# Fitting a minibinder to a histidine kinase

We begin with a 93-residue helical minibinder that rests mainly its first helix against the target, a histidine kinase sequence from the Rhizobium/Agrobacterium group. Every structure and binding outcome here is computed rather than measured.

Target: MQSIHRPDGDPTLDNAVEAIRPSFDDLVSLANVRVEAAAGPDMPEVFVALARRAESMGWTLDVAEEAIRKLAHELLGARGAFLD

Starting design: SEAKEILQNKIAYAIFLALDFEDNPNNKEILEEIKDSAKHLIKFVFKYFPGVDKKKFKKAYKAIKKAIKKGDPKKIKKAIMKLKGLVEEIMAQ

Computed backbone of the complex, before any changes:
Amino acid sequence: MQSIHRPDGDPTLDNAVEAIRPSFDDLVSLANVRVEAAAGPDMPEVFVALARRAESMGWTLDVAEEAIRKLAHELLGARGAFLD
Amino acid sequence: SEAKEILQNKIAYAIFLALDFEDNPNNKEILEEIKDSAKHLIKFVFKYFPGVDKKKFKKAYKAIKKAIKKGDPKKIKKAIMKLKGLVEEIMAQ
């Protein structure tokens, strides 16, 4: 069961990334969504919903969205863009 | 196709809602959102993919409603993943 951790201490981007990572990984794995769109300017509705879930746990929406973009970029970087 | 892209986004959203309810089983509002997302997805399928086996989709919707009535997060996720399987059949065409 993956839950987004509430902010504990400083609500930094790096802390948000680690709080959201388990939910992001589950969503990507189970829903077969293309992460390229999450890294771009028009974030898909499913990732906006994930950001709003993080917001309900205490993160700001701006930080949550940026954390999701960072997670998407990390996945693309680790793959060396060969997914394309 | 644009219709396949939209369908993929609709099933991803339904899966997100099922995962969200599993993490938040006290939030019963998510149950109505799950039901609505599945209904909208199936209506979209019947409109834009008329060659599908409509009986399979209607059965999947009934199973989703039954799981929602029980309020069991694992049964709901399982029912949504069956709907995902039907969507995957469309994507493979």

Along that helix, the binder's Ala12, Ile15, Phe16 and Leu19 cover a nonpolar patch formed by target Leu30, Ala31, Val46, Ala49 and Leu50. Binder Asp20 and Asn24 make polar contacts with target Arg53, while binder Asp23 lies against the start of the target chain. Binder Gln8 and Lys84 form hydrogen bonds to the target's backbone.

Each design is compared with its parent, the best design so far.

## 1. F16Y/E22K

Would swapping the parent for the F16Y/E22K design improve our binder?

Result: No, the prediction is a setback.

In the parent, Phe16 sits against target Val46, Ala49 and Leu50, and binder Glu22 grazes target Met1. The new design cannot be placed reliably on the target. Tyrosine's hydroxyl may be unwelcome in a nonpolar site, but we cannot separate its effect from the charge reversal.

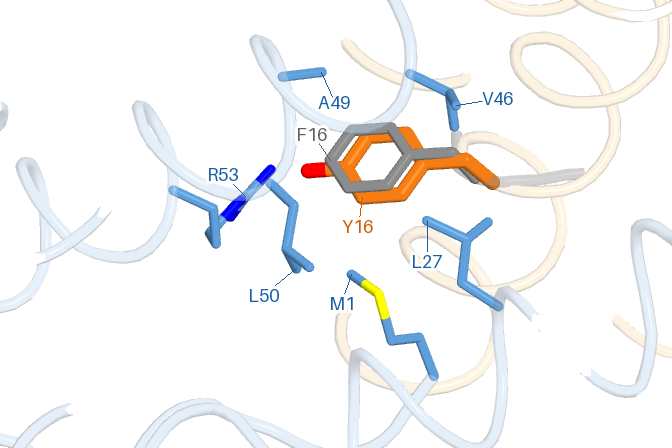
F16Y among target Met1, Leu27, Val46, Ala49, Leu50 and Arg53, with the old side chain gray, the new one orange and target residues blue. The close-ups each come from a single predicted structure, whose polar contacts are dashed; the text goes by what most predictions agree on, which may be fewer bonds.

## 2. E88L

Does E88L improve complementarity at the interface?

Result: No, predicted binding is essentially unchanged.

Whether glutamate or leucine, this residue on the binder's fourth helix only brushes target Asn32. So marginal a contact probably leaves its chemistry little to influence, and we keep the parent.

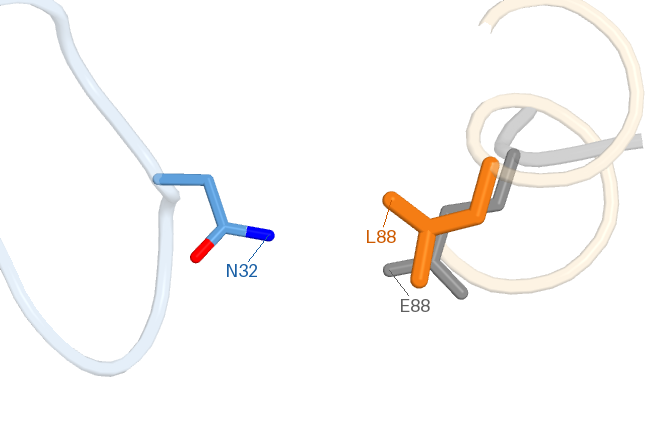
E88L beside target Asn32.

## 3. N9D

Is N9D likely to hurt the interaction with the target?

Result: No, it is predicted to help.

Binder Asn9 has no consistent partner. Aspartate, similar in size but negatively charged, forms a salt bridge with target Arg34, which plausibly explains the gain. Binder Tyr13 and Leu19 also pick up target Glu45 and Leu27, respectively, while binder Gln8 trades its hydrogen bond to the backbone of target Ala31 for contact with target Asn32. We carry N9D forward.

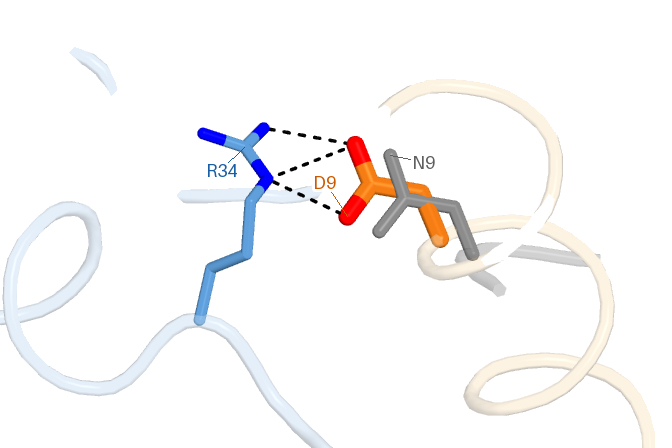
N9D beside target Arg34.

## 4. L19S

How does L19S alter the interaction between binder and target?

Result: The modelled interaction is diminished.

Binder Leu19 lies against target Met1, Leu27 and Leu30, whereas serine scarcely reaches even the last of these. A small polar residue probably leaves this greasy surface poorly covered. New contacts from binder Glu5 to target Arg34 and from binder Phe16 to target Leu27 do not compensate, so leucine stays.

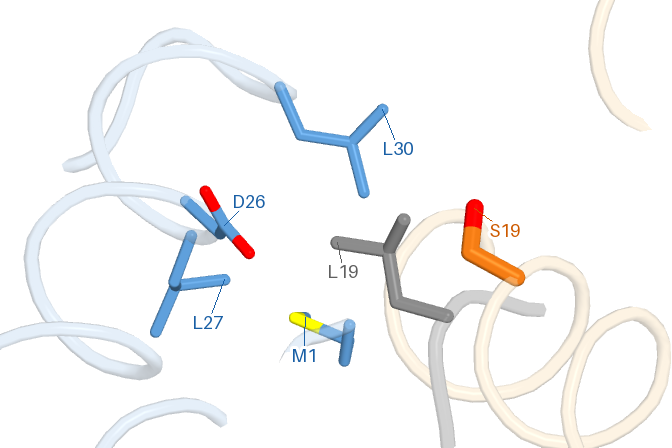
L19S with target Met1, Asp26, Leu27 and Leu30.

## 5. I11Q/N24H

Would we do better with the I11Q/N24H design in place of the parent?

Result: Yes, it is a predicted improvement.

Binder Ile11 makes no lasting contact, and glutamine there just reaches target Asn32. In the loop after the binder's first helix, His24 rests against target Arg53, replacing asparagine's hydrogen bond. Binder Gln8 also gains contact with target Arg34, and binder Phe16 with target Leu27. Either mutation could be responsible, and both enter the parent.

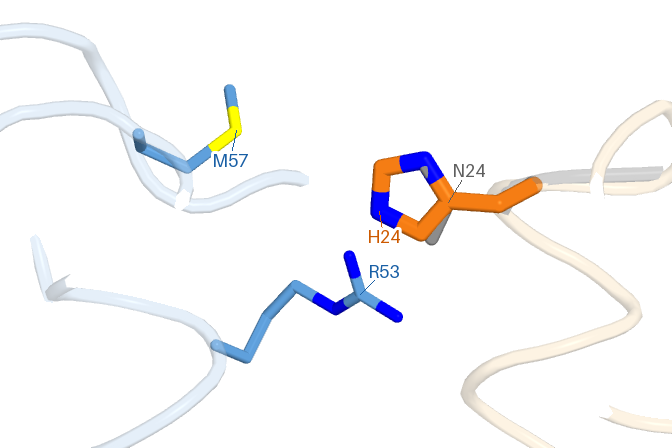
N24H with target Arg53 and Met57.

## 6. Q8K

Does Q8K make the two surfaces a better match?

Result: No, predicted binding worsens.

Binder Gln8 hydrogen-bonds to the backbone and side chain of target Asn32 and leans on target Arg34. Lysine merely lies against that asparagine. Unlike an amide, it cannot accept a hydrogen bond, and its positive charge may sit badly near the arginine. Although binder Ile15 gains contact with target Leu30, the parent stands.

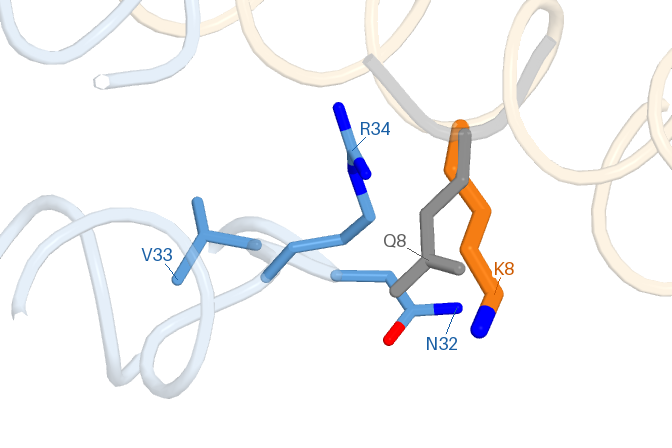
Q8K with target Asn32, Val33 and Arg34.

## 7. F16V

Could you tell me whether F16V is likely to hurt the interaction?

Result: Yes, it is predicted to hurt badly.

The ring of binder Phe16 spans target Met1, Leu27, Val46, Ala49 and Leu50. With valine, no dependable binding arrangement emerges. The likely reason is that a short, branched side chain cannot fill the ring's space. We keep phenylalanine.

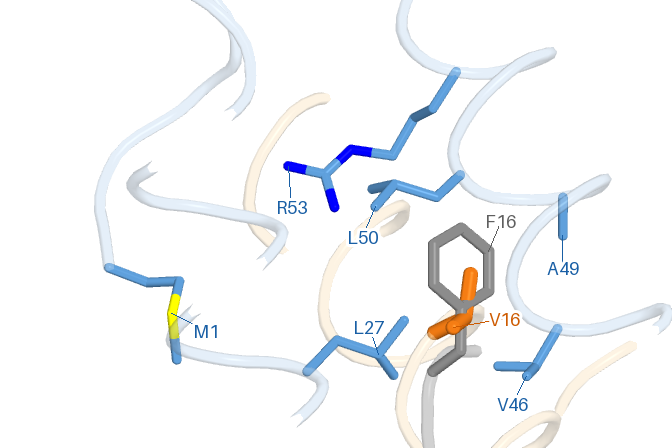
F16V among target Met1, Leu27, Val46, Ala49, Leu50 and Arg53.

## 8. I15V

What does I15V do to the interaction?

Result: The computed interaction is greatly enhanced.

In this parent, Ile15 contacts target Ala31. Valine, one carbon smaller, fits against both target Leu30 and Ala31. Binder Gln11 now settles against target Asn32 and hydrogen-bonds to its backbone, while binder Lys84 bonds to the backbone of target Leu30, though binder Asp23 loses target Met1. Less bulk may let the surfaces seat more closely while keeping the contact nonpolar. This becomes the parent.

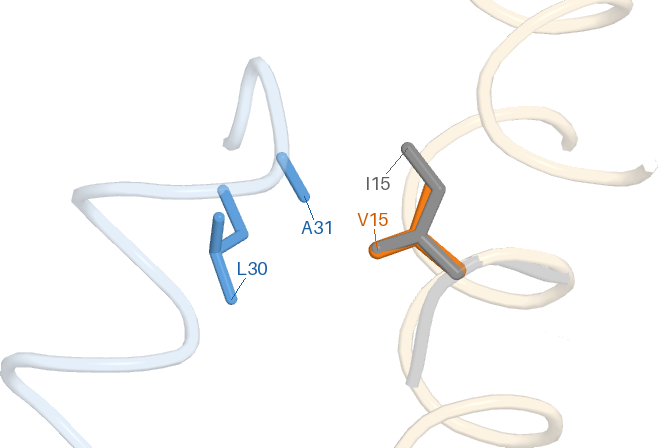
I15V with target Leu30 and Ala31.

## 9. V15D

Would trading the parent for the V15D design give us a better binder?

Result: No, we see a large predicted setback.

Aspartate only skims target Leu30 and loses target Ala31. Binder Gln11 lets go of target Asn32, and binder Leu19 of target Met1, although binder Asp20 adds packing against target Arg53. Small size is apparently not enough: a carboxylate here would shed water with no opposite charge to repay it. Valine stays.

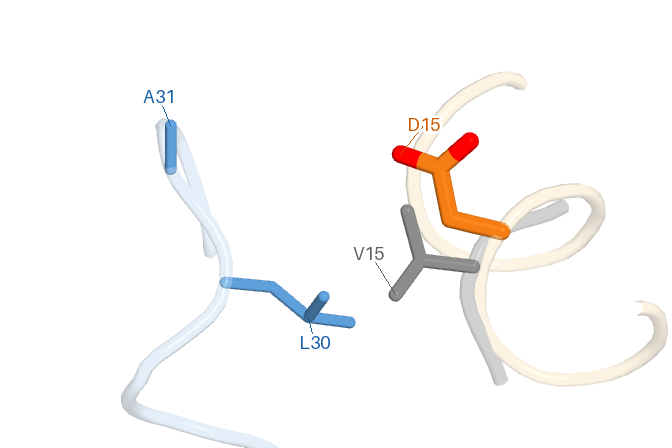
V15D with target Leu30 and Ala31.

## 10. E5N

Does E5N improve the fit to the target?

Result: No, computed binding is about the same.

Binder Glu5 lies against target Arg34 and forms a salt bridge with it. Asparagine keeps the contact without the bridge. Perhaps that bridge matters little because binder Asp9 already pairs with the same arginine. The parent is retained.

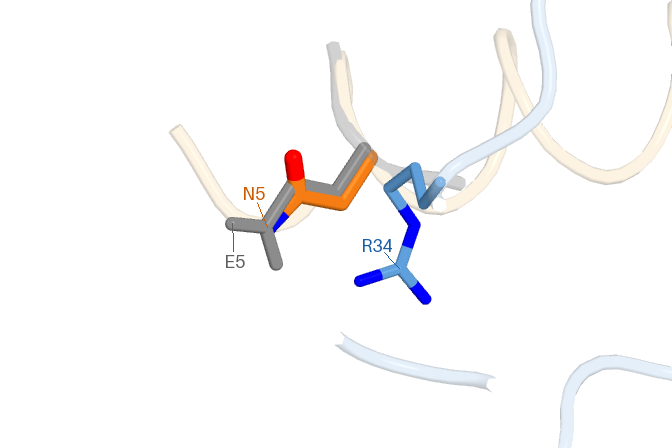
E5N beside target Arg34.

## 11. D20Y

Should we expect D20Y to harm the interaction?

Result: Yes, the predicted harm is severe.

Binder Asp20 forms a salt bridge with target Arg53, whereas tyrosine only rests against it. Binder His24 loses that arginine as binder Phe16 gains it, and binder Asp23 shifts from target Ser3 to target Met1. Added bulk seems a poor substitute for the charge pair, so we keep aspartate.

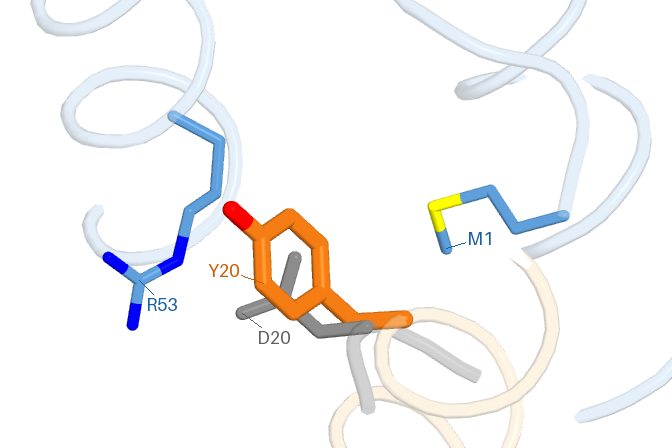
D20Y with target Met1 and Arg53.

## 12. F44Y

How does F44Y change the interaction?

Result: It leaves the predicted interaction much as it is.

Position 44 is on the binder's second helix, where neither ring makes sustained contact with the target. The added hydroxyl presumably has nothing at the interface to help or disturb. We do not adopt it.

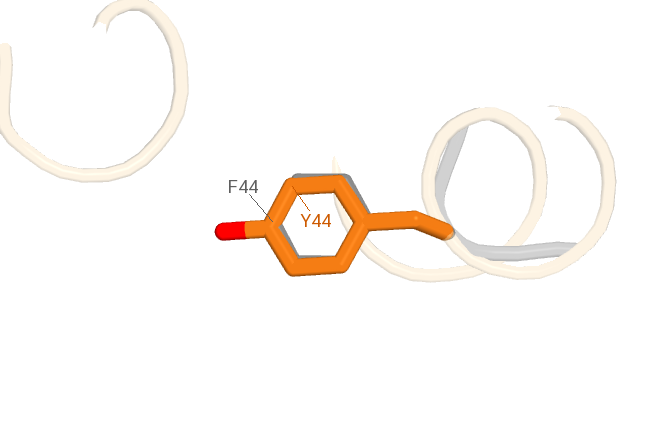
F44Y, with no target residue near enough to be drawn.

## 13. F16I

Would the F16I design serve us better than the parent?

Result: No, it is a major setback in the prediction.

Isoleucine replaces the ring that contacts target Met1, Leu27, Val46, Ala49 and Leu50, and the binder finds no convincing placement. Together with the valine design, this suggests that being hydrophobic is insufficient and that the site needs phenylalanine's broad, flat shape. The parent stands.

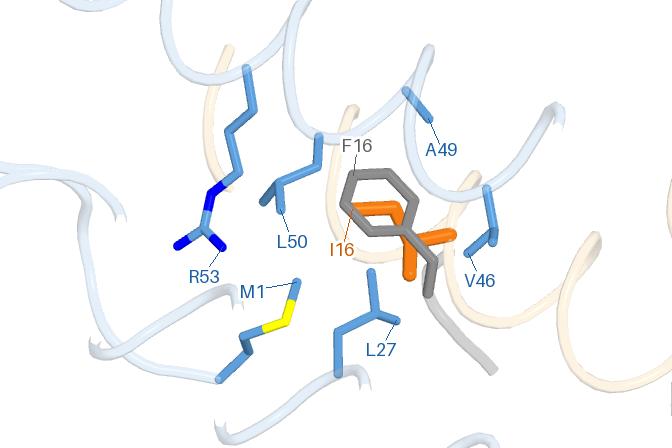
F16I among target Met1, Leu27, Val46, Ala49, Leu50 and Arg53.

## 14. Q11R

Does Q11R make the interface more complementary?

Result: No, predicted binding worsens sharply.

Like glutamine, arginine touches target Asn32 and hydrogen-bonds to its backbone, so the local contacts do not explain the drop. The losses are elsewhere: binder Gln8's packing against target Asn32, binder Val15's against target Leu30, and binder Asp23's hydrogen bond to target Ser3. The longer side chain may nudge the whole helix. We keep glutamine.

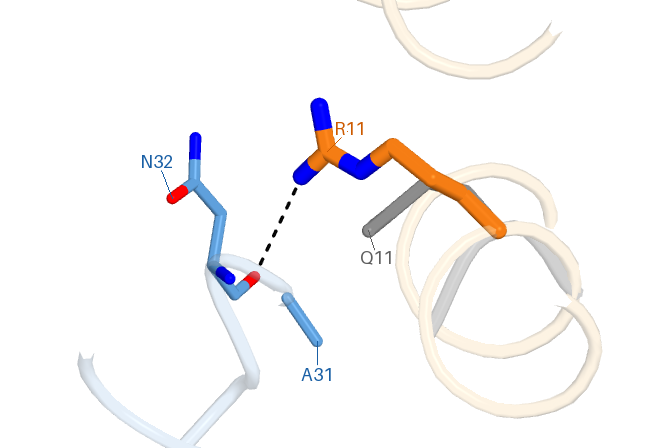
Q11R with target Ala31 and Asn32.

## 15. E5Y/D9E

Is E5Y/D9E likely to weaken the interaction?

Result: Yes, it is expected to weaken it greatly.

Binder Tyr5 still touches target Arg34, while binder Glu9 turns to target Pro44 and the backbone of target Glu45. Neither position now forms a salt bridge with the arginine. Binder Ala12, Tyr13 and Phe16 lose some packing, although binder Gln8 and Met81 gain contacts. Leaving the arginine unpaired is a plausible cause, but we cannot assign the loss to either mutation alone. Neither is kept.

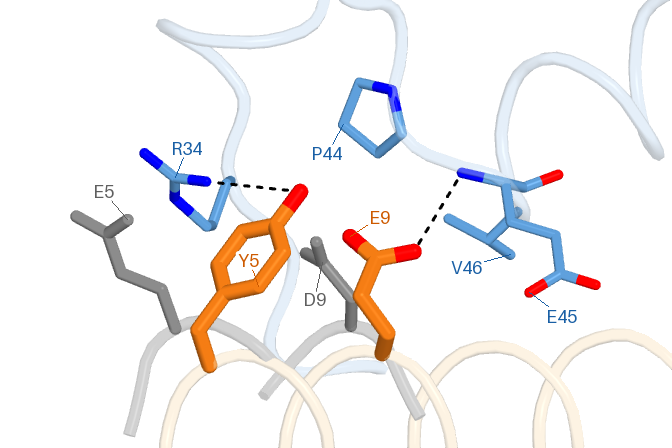
E5Y/D9E with target Arg34, Pro44, Glu45 and Val46.

## 16. D20S

What effect does D20S have on the interaction?

Result: The modelled interaction is greatly diminished.

Serine hardly reaches target Arg53, and the salt bridge from this position disappears. Binder Asp23 takes up the arginine but stops packing against target Ser3. Binder His24 and Ala12 also lose contacts, while binder Gln8 and Met81 gain some. With both serine and tyrosine faring poorly, the negative charge seems to belong at binder position 20 itself, where we leave it.

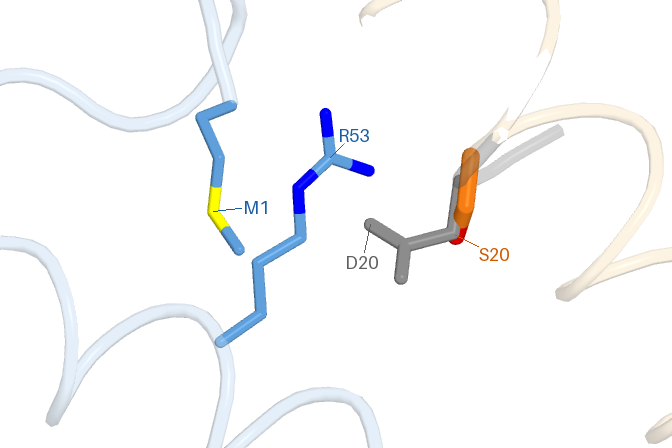
D20S with target Met1 and Arg53.

## 17. A12K

Would replacing the parent with the A12K design be an advance?

Result: No, the computed setback is large.

Binder Ala12 tucks its methyl group against target Val33 and Val46. With lysine, the binder's position becomes uncertain. There is probably neither room for a long side chain between those valines nor a partner for its charge. Alanine stays.

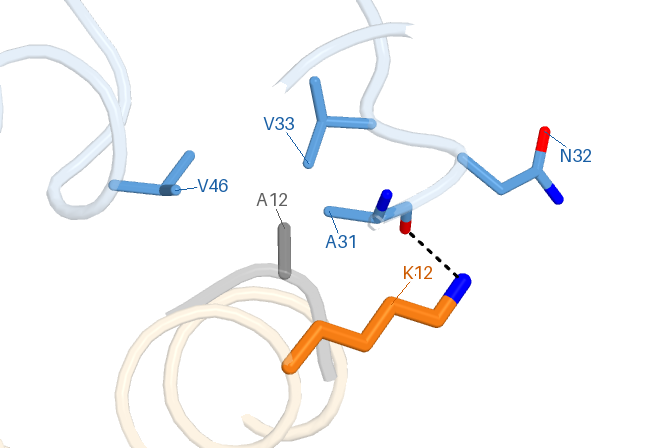
A12K with target Ala31, Asn32, Val33 and Val46.

## 18. E5D

Does E5D improve complementarity with the target?

Result: No, predicted binding hardly changes.

The shorter aspartate still touches target Arg34 but lacks glutamate's salt bridge. As with asparagine, this suggests the bridge from binder position 5 is dispensable while binder Asp9 is present. We keep the parent.

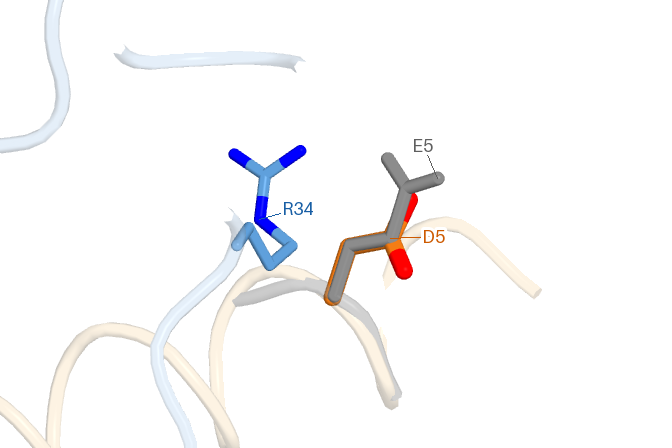
E5D beside target Arg34.

## 19. N27E

Can you say whether N27E is likely to hurt the interaction?

Result: No, the prediction is that it helps.

Binder Asn27, in the loop after the first helix, makes only glancing contact with target Arg53. Glutamate forms a salt bridge with it, joining binder Asp20. Its extra reach and negative charge probably suit an arginine, whose broad tip can serve several partners. We keep this mutation.

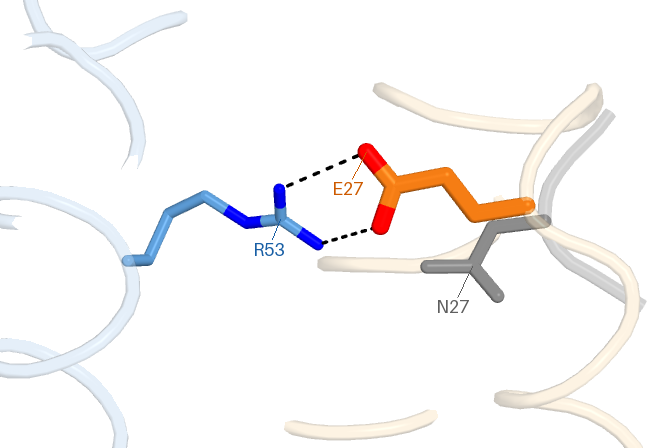
N27E beside target Arg53.

## What does this target want from a binder?

The best design carries N9D/I11Q/I15V/N24H/N27E. It has a confidently modelled interface and is predicted to bind far better than the starting design.

Final design: SEAKEILQDKQAYAVFLALDFEDHPNEKEILEEIKDSAKHLIKFVFKYFPGVDKKKFKKAYKAIKKAIKKGDPKKIKKAIMKLKGLVEEIMAQ

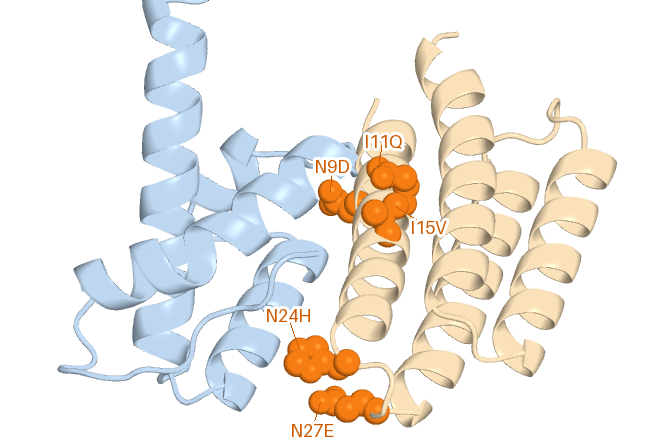
The whole final complex, with the target pale blue, the binder pale orange and side chains that differ from the start as orange spheres.

The predictions favor a closely fitted nonpolar stripe along the binder's first helix. That means a small residue at 12 against target Val33 and Val46, valine at 15 against target Leu30 and Ala31, phenylalanine at 16 against target Leu27, Val46, Ala49 and Leu50, and leucine at 19 over target Met1, Leu27 and Leu30.

At either end of the stripe they favor well-placed acids: binder Asp9 for target Arg34, and binder Asp20 and Glu27 for target Arg53. Glutamines at binder positions 8 and 11 supply neutral hydrogen bonds to the target loop at Asn32. Binder His24 also contacts target Arg53, though its separate contribution is untested. Binder positions 5, 44 and 88 tolerate the single mutations tried.

The predictions argue against lysine at binder position 8 or 12, arginine at 11, aspartate at 15, a branched aliphatic residue at 16 and a small polar one at 19. They also argue against giving up the acid at 20 or leaving target Arg34 without an acidic partner.